User: The target is the ubiquitin-like domain of rice phosphatidylinositol 4-kinase gamma 4. Where does this 77-residue minibinder sit on it?

Target: RAISIETANGKKFQFQVESCCNVGYLKDKLSAESGQQLGSLKDQRLVFDGEELEDNQLIADISKKGAAVIHLFIRRPAK

Starting binder: SRAVAFALDMYNNVEYAYENRGNPAERPSRSLIEALLLASDKLIRRFRREGSRIARRMIRRLRRTKRILYRMLEEMQ

This is the structural model for those sequences.
């Protein structure tokens, strides 16, 4: 299943993942593809259709709307 | 709660990006700004239904997030 993730600065990553995989797996692939430049997995926020995705959500539940564009932003500490 | 944590993280991210907008690497895409505006609106609706003291504080925070996001859109050309 093809998933497109767009980062905050407009970079796009495209992944092929099985629909039985969850969002946590997708975050792992993102971290690997970016060479760990996206911080820890807990700092990655994935947003789809105005909702933050939870790590245990299945890709099948997200991708049933066809080609899904997911947005990523990285958590920043308050200061 | 998760909704509160997400709203706070979104605000901190948006405020930081705006404060550092002189650096192109810190500027969010129009696509991301629009996605965060949608998320902000959905969270405001959710917090209105909760009605708690924390929810009202979060609505104020989300309105500030939206103002910054709209400002970013205005400045994009």
């Amino acid at each position: 299943r093809a998933i497109s993730i767009e980062t905050a600065n407009g970079k796009k990553f495209q992944f092929q993942v099985e629909s039985c995989c969850n969002v946590g797996y997708l975050k792992d692939k993102l971290s690997a593809e970016s060479g760990q430049q996206l911080g820890s997995l807990k700092d990655q926020r994935l947003v789809f259709d105005g909702e933050e995705l939870e790590d245990n959500q299945l890709i099948a539940d997200i991708s049933k709307k066809g080609a899904a564009v997911i947005h990523l932003f990285i958590r920043r500490p308050a200061k | 709660s998760r909704a509160v944590a997400f709203a706070l993280d979104m605000y901190n991210n948006v405020e930081y990006a705006y404060e550092n907008r002189g650096n192109p690497a810190e500027r969010p895409s129009r696509s991301l700004i629009e996605a965060l505006l949608l998320a902000s609106d959905k969270l405001i609706r959710r917090f209105r239904r909760e009605g708690s003291r924390i929810a009202r504080r979060m609505i104020r925070r989300l309105r500030r997030t939206k103002r910054i996001l709209y400002r970013m859109l205005e400045e994009m050309q």

Advisor: The site is a face of strands and adjoining loops. Target V47, H71 and F73 lie among acidic D49, E51, E52 and E54 and basic R45, R75 and R76. The binder covers it with helix 1, helix 2 and the loop between them. All structures and outcomes here are computed, with no binder made or measured.

User: The start is our first reference. What do Y16->F, L32->M and Y70->N do?

Advisor: Predicted binding is improved, and this becomes the reference. On helix 2, M32 keeps leucine's contacts with target A8 and H71 and also reaches T7. F16 lies against target R76 as tyrosine does, and position 70, on helix 3, has no lasting target contact. Flexible methionine may fit better, but the trial doesn't isolate it.

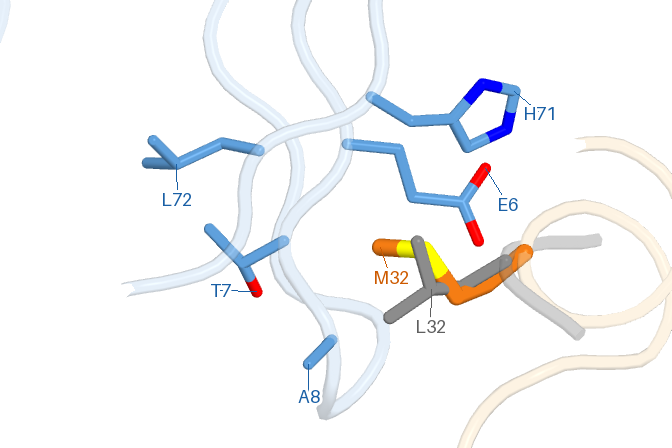
L32->M near target T7, A8 and H71, with the old side chain gray, the new one orange and target residues blue. The close-ups each come from a single predicted structure, whose polar contacts are dashed; the text goes by what most predictions agree on, which may be fewer bonds.

User: What about N12->E, M32->R and K42->L?

Advisor: Predicted affinity decreases sharply, and the variant cannot be placed reliably. Leucine cannot replace K42's salt bridges to target D49 and E51, while arginine brings a charge to methionine's spot by target A8 and H71. Either could matter more than changing N12, which only grazes the target.

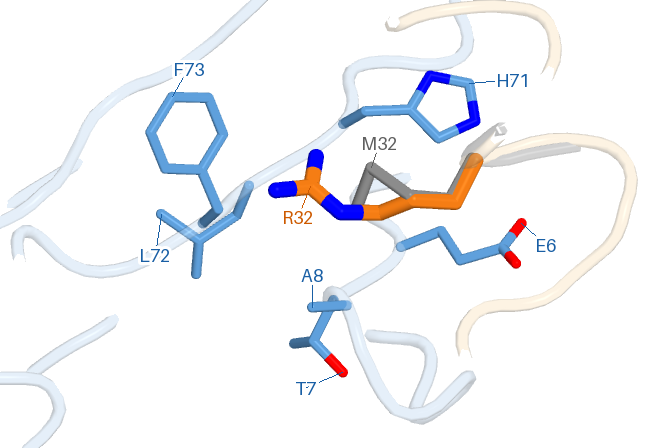
M32->R, laid onto the reference pose, near target T7, A8 and H71.

User: And F16->Y with A25->E?

Advisor: Predicted binding is essentially unchanged, so the reference stays. Either ring rests against target R76, and binder loop position 25 only brushes target N9 in both versions. Binder E26 loses its salt bridge to target R76 without an evident net cost.

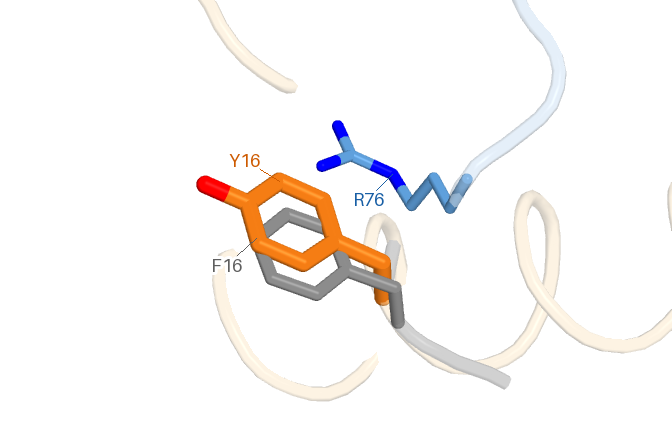
F16->Y beside target R76.

User: What if F16->Y comes with A5->R?

Advisor: This pair is predicted to be helpful and is carried forward. Y16 still meets target R76, while R5 makes no lasting contact where alanine skims target R45. Since the previous trial also contains Y16, R5 may be the difference, but the contacts don't explain the gain.

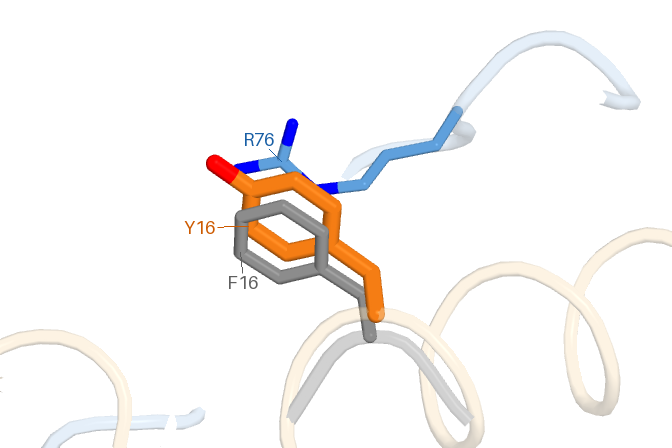
F16->Y next to target R76.

User: How do R2->P, R5->P and F6->V fare?

Advisor: The predicted effect is strongly negative, with no dependable binding geometry. In the reference, R2 pairs with target E52 and E54, and F6 nestles among target R45, V47, E52 and F73. Both side chains are replaced, and proline may also disrupt helix 1.

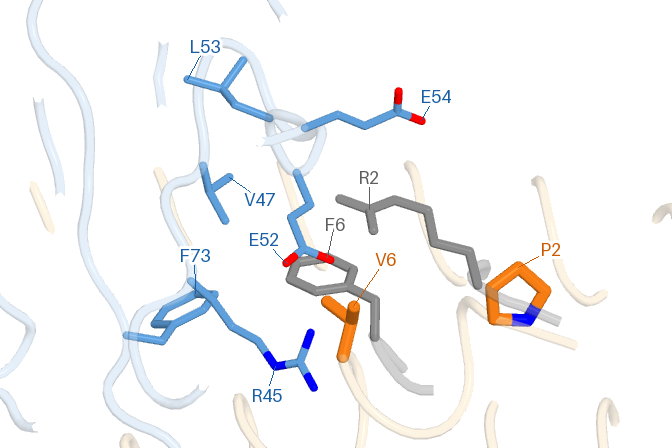
F6->V and R2->P near target V47, E52, E54 and F73.

User: What happens with R2->E and R5->H?

Advisor: The variant is predicted to bind far worse. E2 gives up arginine's salt bridges and puts a negative charge beside target E54, so repulsion is a likely cause. H5 hardly reaches target R45, and the binder loop loses bonds to target R76 and A8.

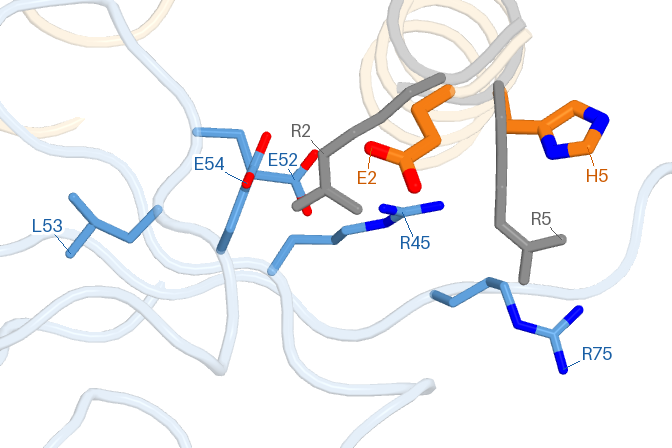
R2->E and R5->H near target R45, E52 and E54.

User: And R2->F with A39->Y?

Advisor: Predicted binding is greatly reduced, and no trustworthy pose emerges. Phenylalanine cannot form R2's salt bridges. On helix 2, A39 sits against target G50, where a tyrosine may be too large.

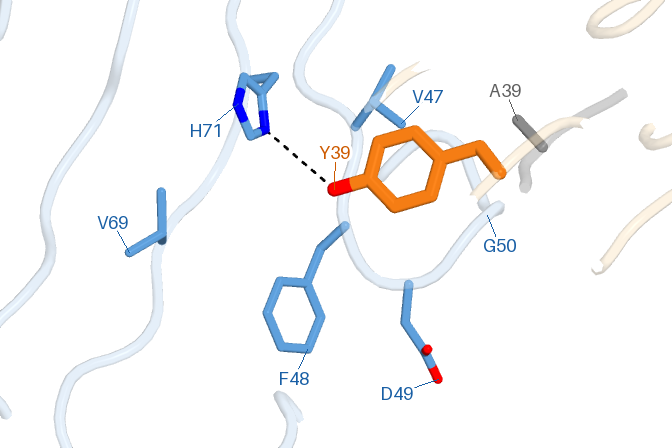
A39->Y near target V47, D49 and G50.

User: What comes of E26->I and S31->L?

Advisor: They are predicted to be very harmful. The binder loop loses E26's salt bridge to target R76. On helix 2, serine's hydrogen bond to target H71 gives way to leucine lying against target E6, probably a poor partner for a nonpolar side chain.

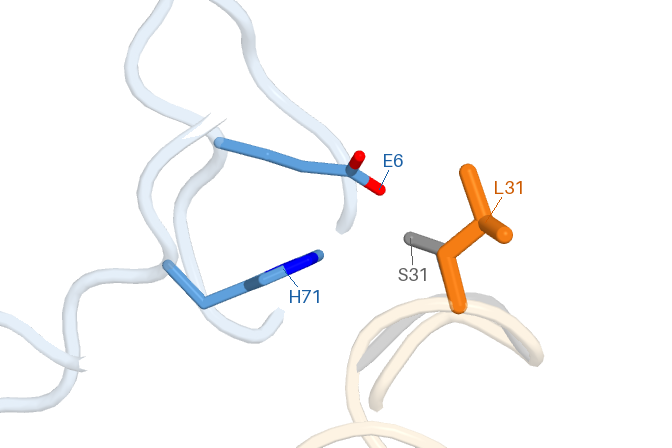
S31->L beside target E6 and H71.

User: How about R27->V and M32->E?

Advisor: Predicted affinity decreases steeply. Binder position 27 is marginal to the interface either way. E32 hydrogen-bonds to target H71 and still touches A8, but loses methionine's contacts with target T7 and L72, while binder S31 loses its bond to that histidine. Partly burying a charge probably costs more than the new bond returns.

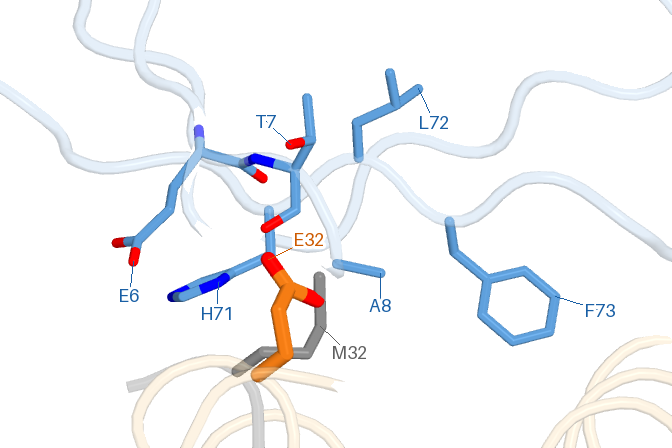
M32->E among target T7, A8, H71 and L72.

User: What do F6->A and R27->T do?

Advisor: The predicted effect is severely negative, leaving the binder's placement uncertain. R27 only skims target A8 and N9, so the likelier cause is removing the F6 ring from the patch around target V47 and F73.

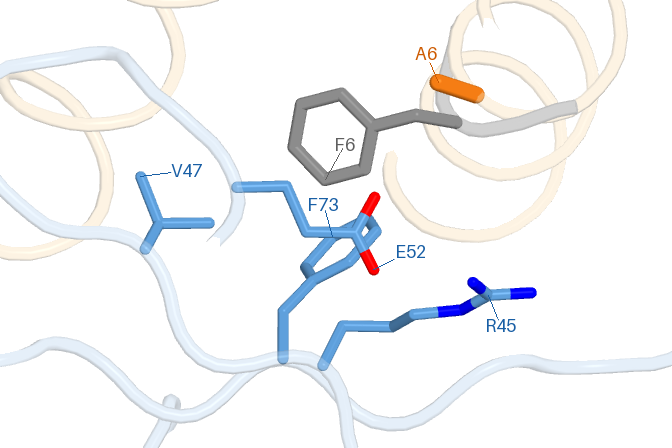
F6->A near target R45, V47, E52 and F73.

User: And N12->S, N13->Q and L36->Y?

Advisor: This design is predicted to bind much worse. S12 loses asparagine's contact with target A78. Q13 keeps the hydrogen bond to the backbone of target I74, and both Q13 and Y36 stay against target F73, while binder D9 leaves it. Two larger side chains may crowd that ring, though the contacts give no clear explanation.

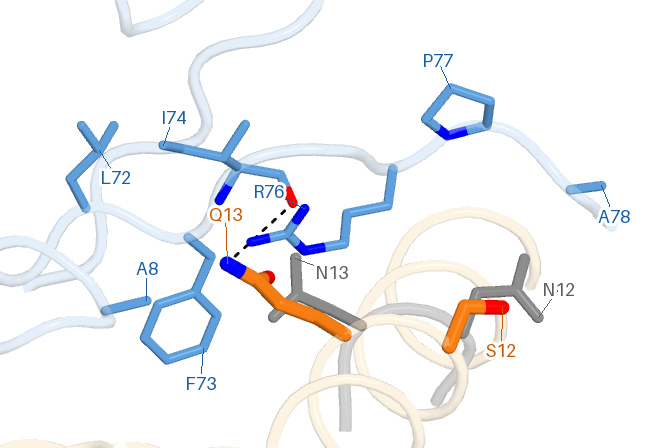
N13->Q and N12->S near target F73, I74 and A78.

User: What about F6->L with A39->S?

Advisor: Predicted binding is heavily reduced. Leucine still reaches target E52 and F73 but, unlike the ring, misses R45 and V47. S39 adds a hydrogen bond to the backbone of target G50 without rescuing the pair. Position 6 seems to need breadth as well as hydrophobicity.

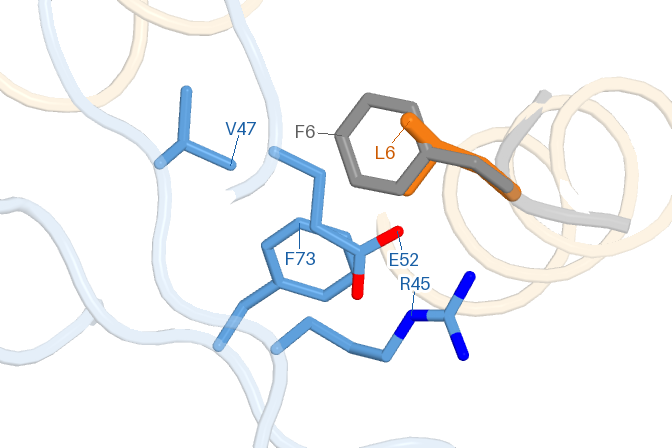
F6->L near target R45, V47, E52 and F73.

User: How do M10->I and P28->F fare?

Advisor: Predicted affinity increases, making this the new reference. On helix 1, I10 settles against target F73, which methionine only grazes. In the loop, F28 likewise turns proline's glancing touch on target A8 into a fuller contact, and binder E19 now reaches target K79. Snugger nonpolar packing is a plausible reason, from either mutation or both.

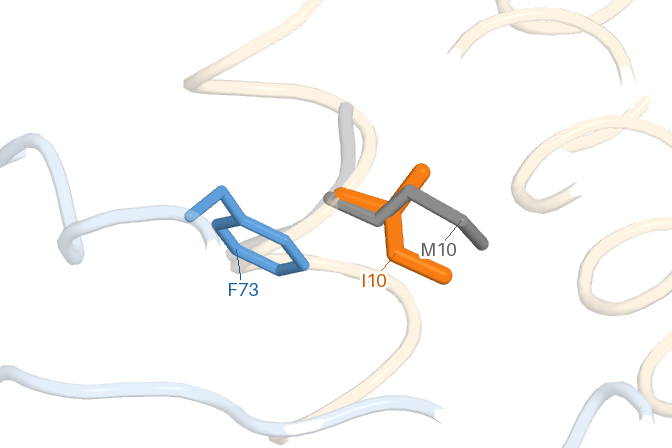
M10->I beside target F73.

User: What follows from F28->L and L38->A?

Advisor: They are predicted to be harmless, but bring no gain and are not kept. L28 covers target A8 in the ring's place. A38 gives up most of leucine's contact with target D49 and G50, suggesting that this helix 2 contact contributes little.

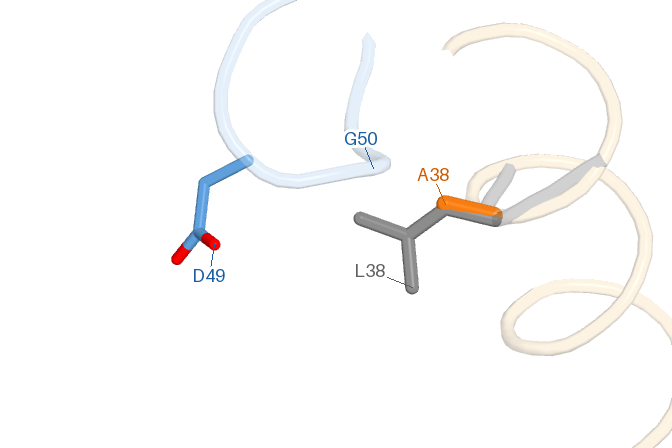
L38->A beside target D49 and G50.

User: And Y16->Q with A39->L?

Advisor: The pair is predicted to be very harmful. Q16 keeps target R76 and adds K79 and a hydrogen bond to the P77 backbone. L39 extends beyond target G50 to V47 and E51, just as binder F6 loses those two residues. Despite the added contacts, leucine appears to displace an important ring.

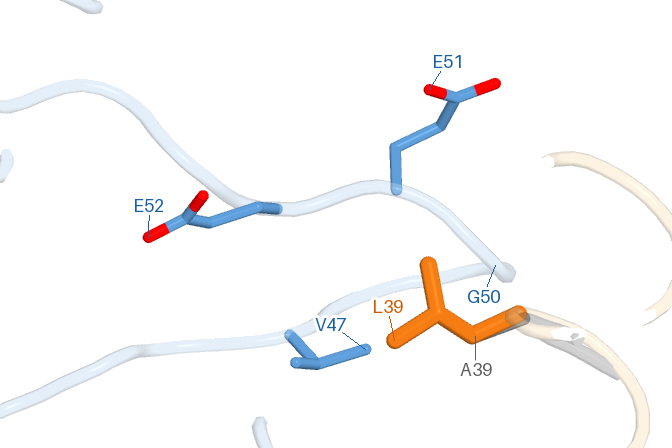
A39->L near target V47, G50 and E51.

User: What do D9->M, A25->T and S29->N do?

Advisor: Predicted affinity decreases greatly. M9 lies along target R45 but cannot form aspartate's salt bridge. In the binder loop, T25 loses the backbone hydrogen bond to target N9, and N29 loses serine's bond to target E6 while keeping the backbone pairing with A8. Binder F6 and I10 also leave target F73, so several losses may add up.

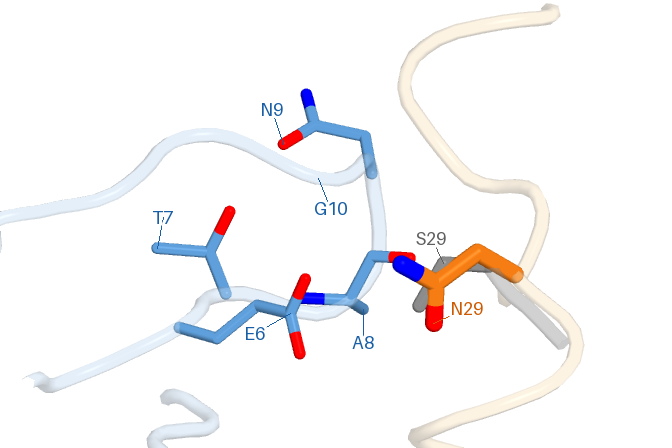
S29->N near target E6, A8 and N9.

User: How about Y16->Q, S31->Y and L38->R?

Advisor: The variant is predicted to bind worse. Q16 again adds target P77 and K79, and R38 meets target D49 and G50 as leucine does. Y31 loses serine's hydrogen bonds to target H71 and scarcely engages the surface, suggesting that a small polar residue suits this position.

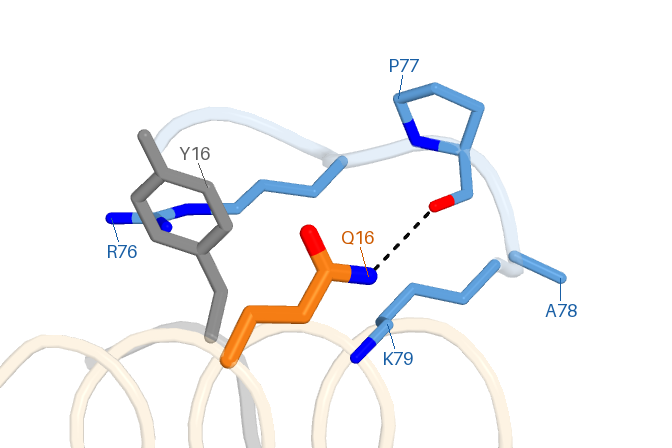
Y16->Q near target R76, P77 and K79.

User: And Y16->F with F28->L?

Advisor: Predicted binding is about the same, and the reference stands. F16 retains the contact with target R76, and L28 the one with target A8. The hydrogen bond to target E6 passes from binder S29 to S31. Neither the hydroxyl at 16 nor a ring at 28 appears essential.

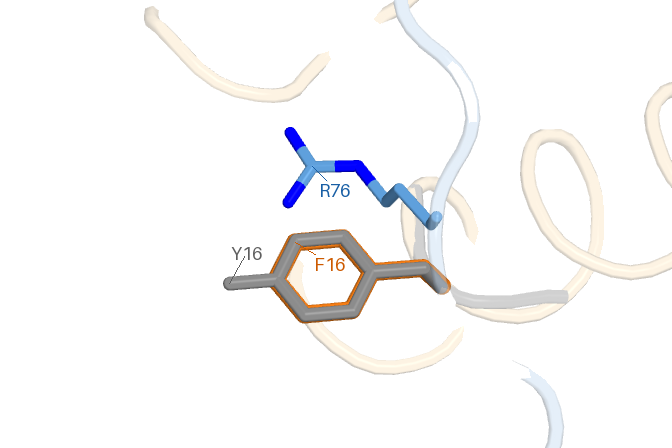
Y16->F beside target R76.

User: What happens with N13->F and A39->L?

Advisor: The predicted effect is strongly negative. F13 touches target A8 and F73 but forfeits asparagine's hydrogen bond to the backbone of target I74. L39 again reaches target V47 while binder F6 loses it, which strengthens the case for crowding.

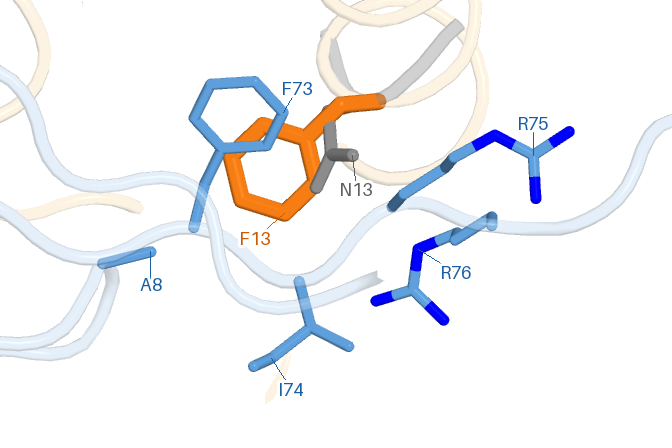
N13->F near target A8, F73 and I74.

User: Which design is best overall?

Advisor: It is the reference carrying A5->R, M10->I, P28->F, L32->M and Y70->N, with position 16 back to tyrosine. It is predicted to bind far better than the start, with a confidently modelled interface.

Final binder: SRAVRFALDIYNNVEYAYENRGNPAERFSRSMIEALLLASDKLIRRFRREGSRIARRMIRRLRRTKRILNRMLEEMQ

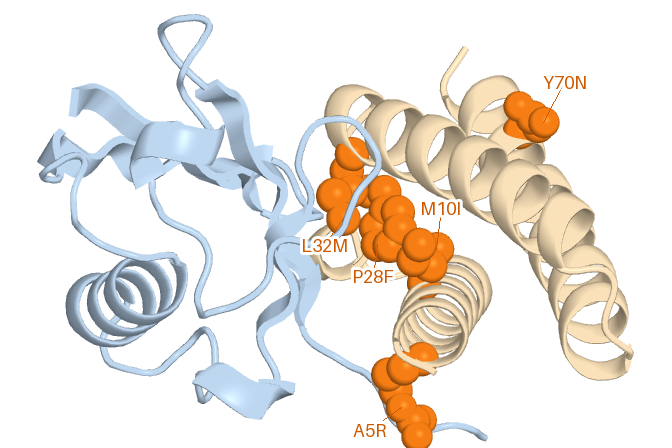
The final complex, with the target pale blue, the binder pale orange and side chains that differ from the start as orange spheres.

User: What does this target want from a binder?

Advisor: The predictions favor nonpolar cover over target V47, F73 and A8, though grouped mutations make each position's role an inference. In the binder, that means a broad ring at 6, hydrophobic side chains such as I10, M32 and L36, and phenylalanine or leucine at 28. Tyrosine or phenylalanine at 16 suits target R76.

Around that core, they favor complementary charges: binder R2 for target E52 and E54, binder D9 for target R45, and binder K42 for target D49 and E51. Compact polar residues supply hydrogen bonds, with binder N13, S29 and S31 meeting the target's I74 backbone, E6 and H71 respectively.

They also favor keeping binder position 39 as small as alanine, and avoiding an acid at 2, prolines early in helix 1, a smaller residue at 6, bulk at 13 or 31, and a charge at 32.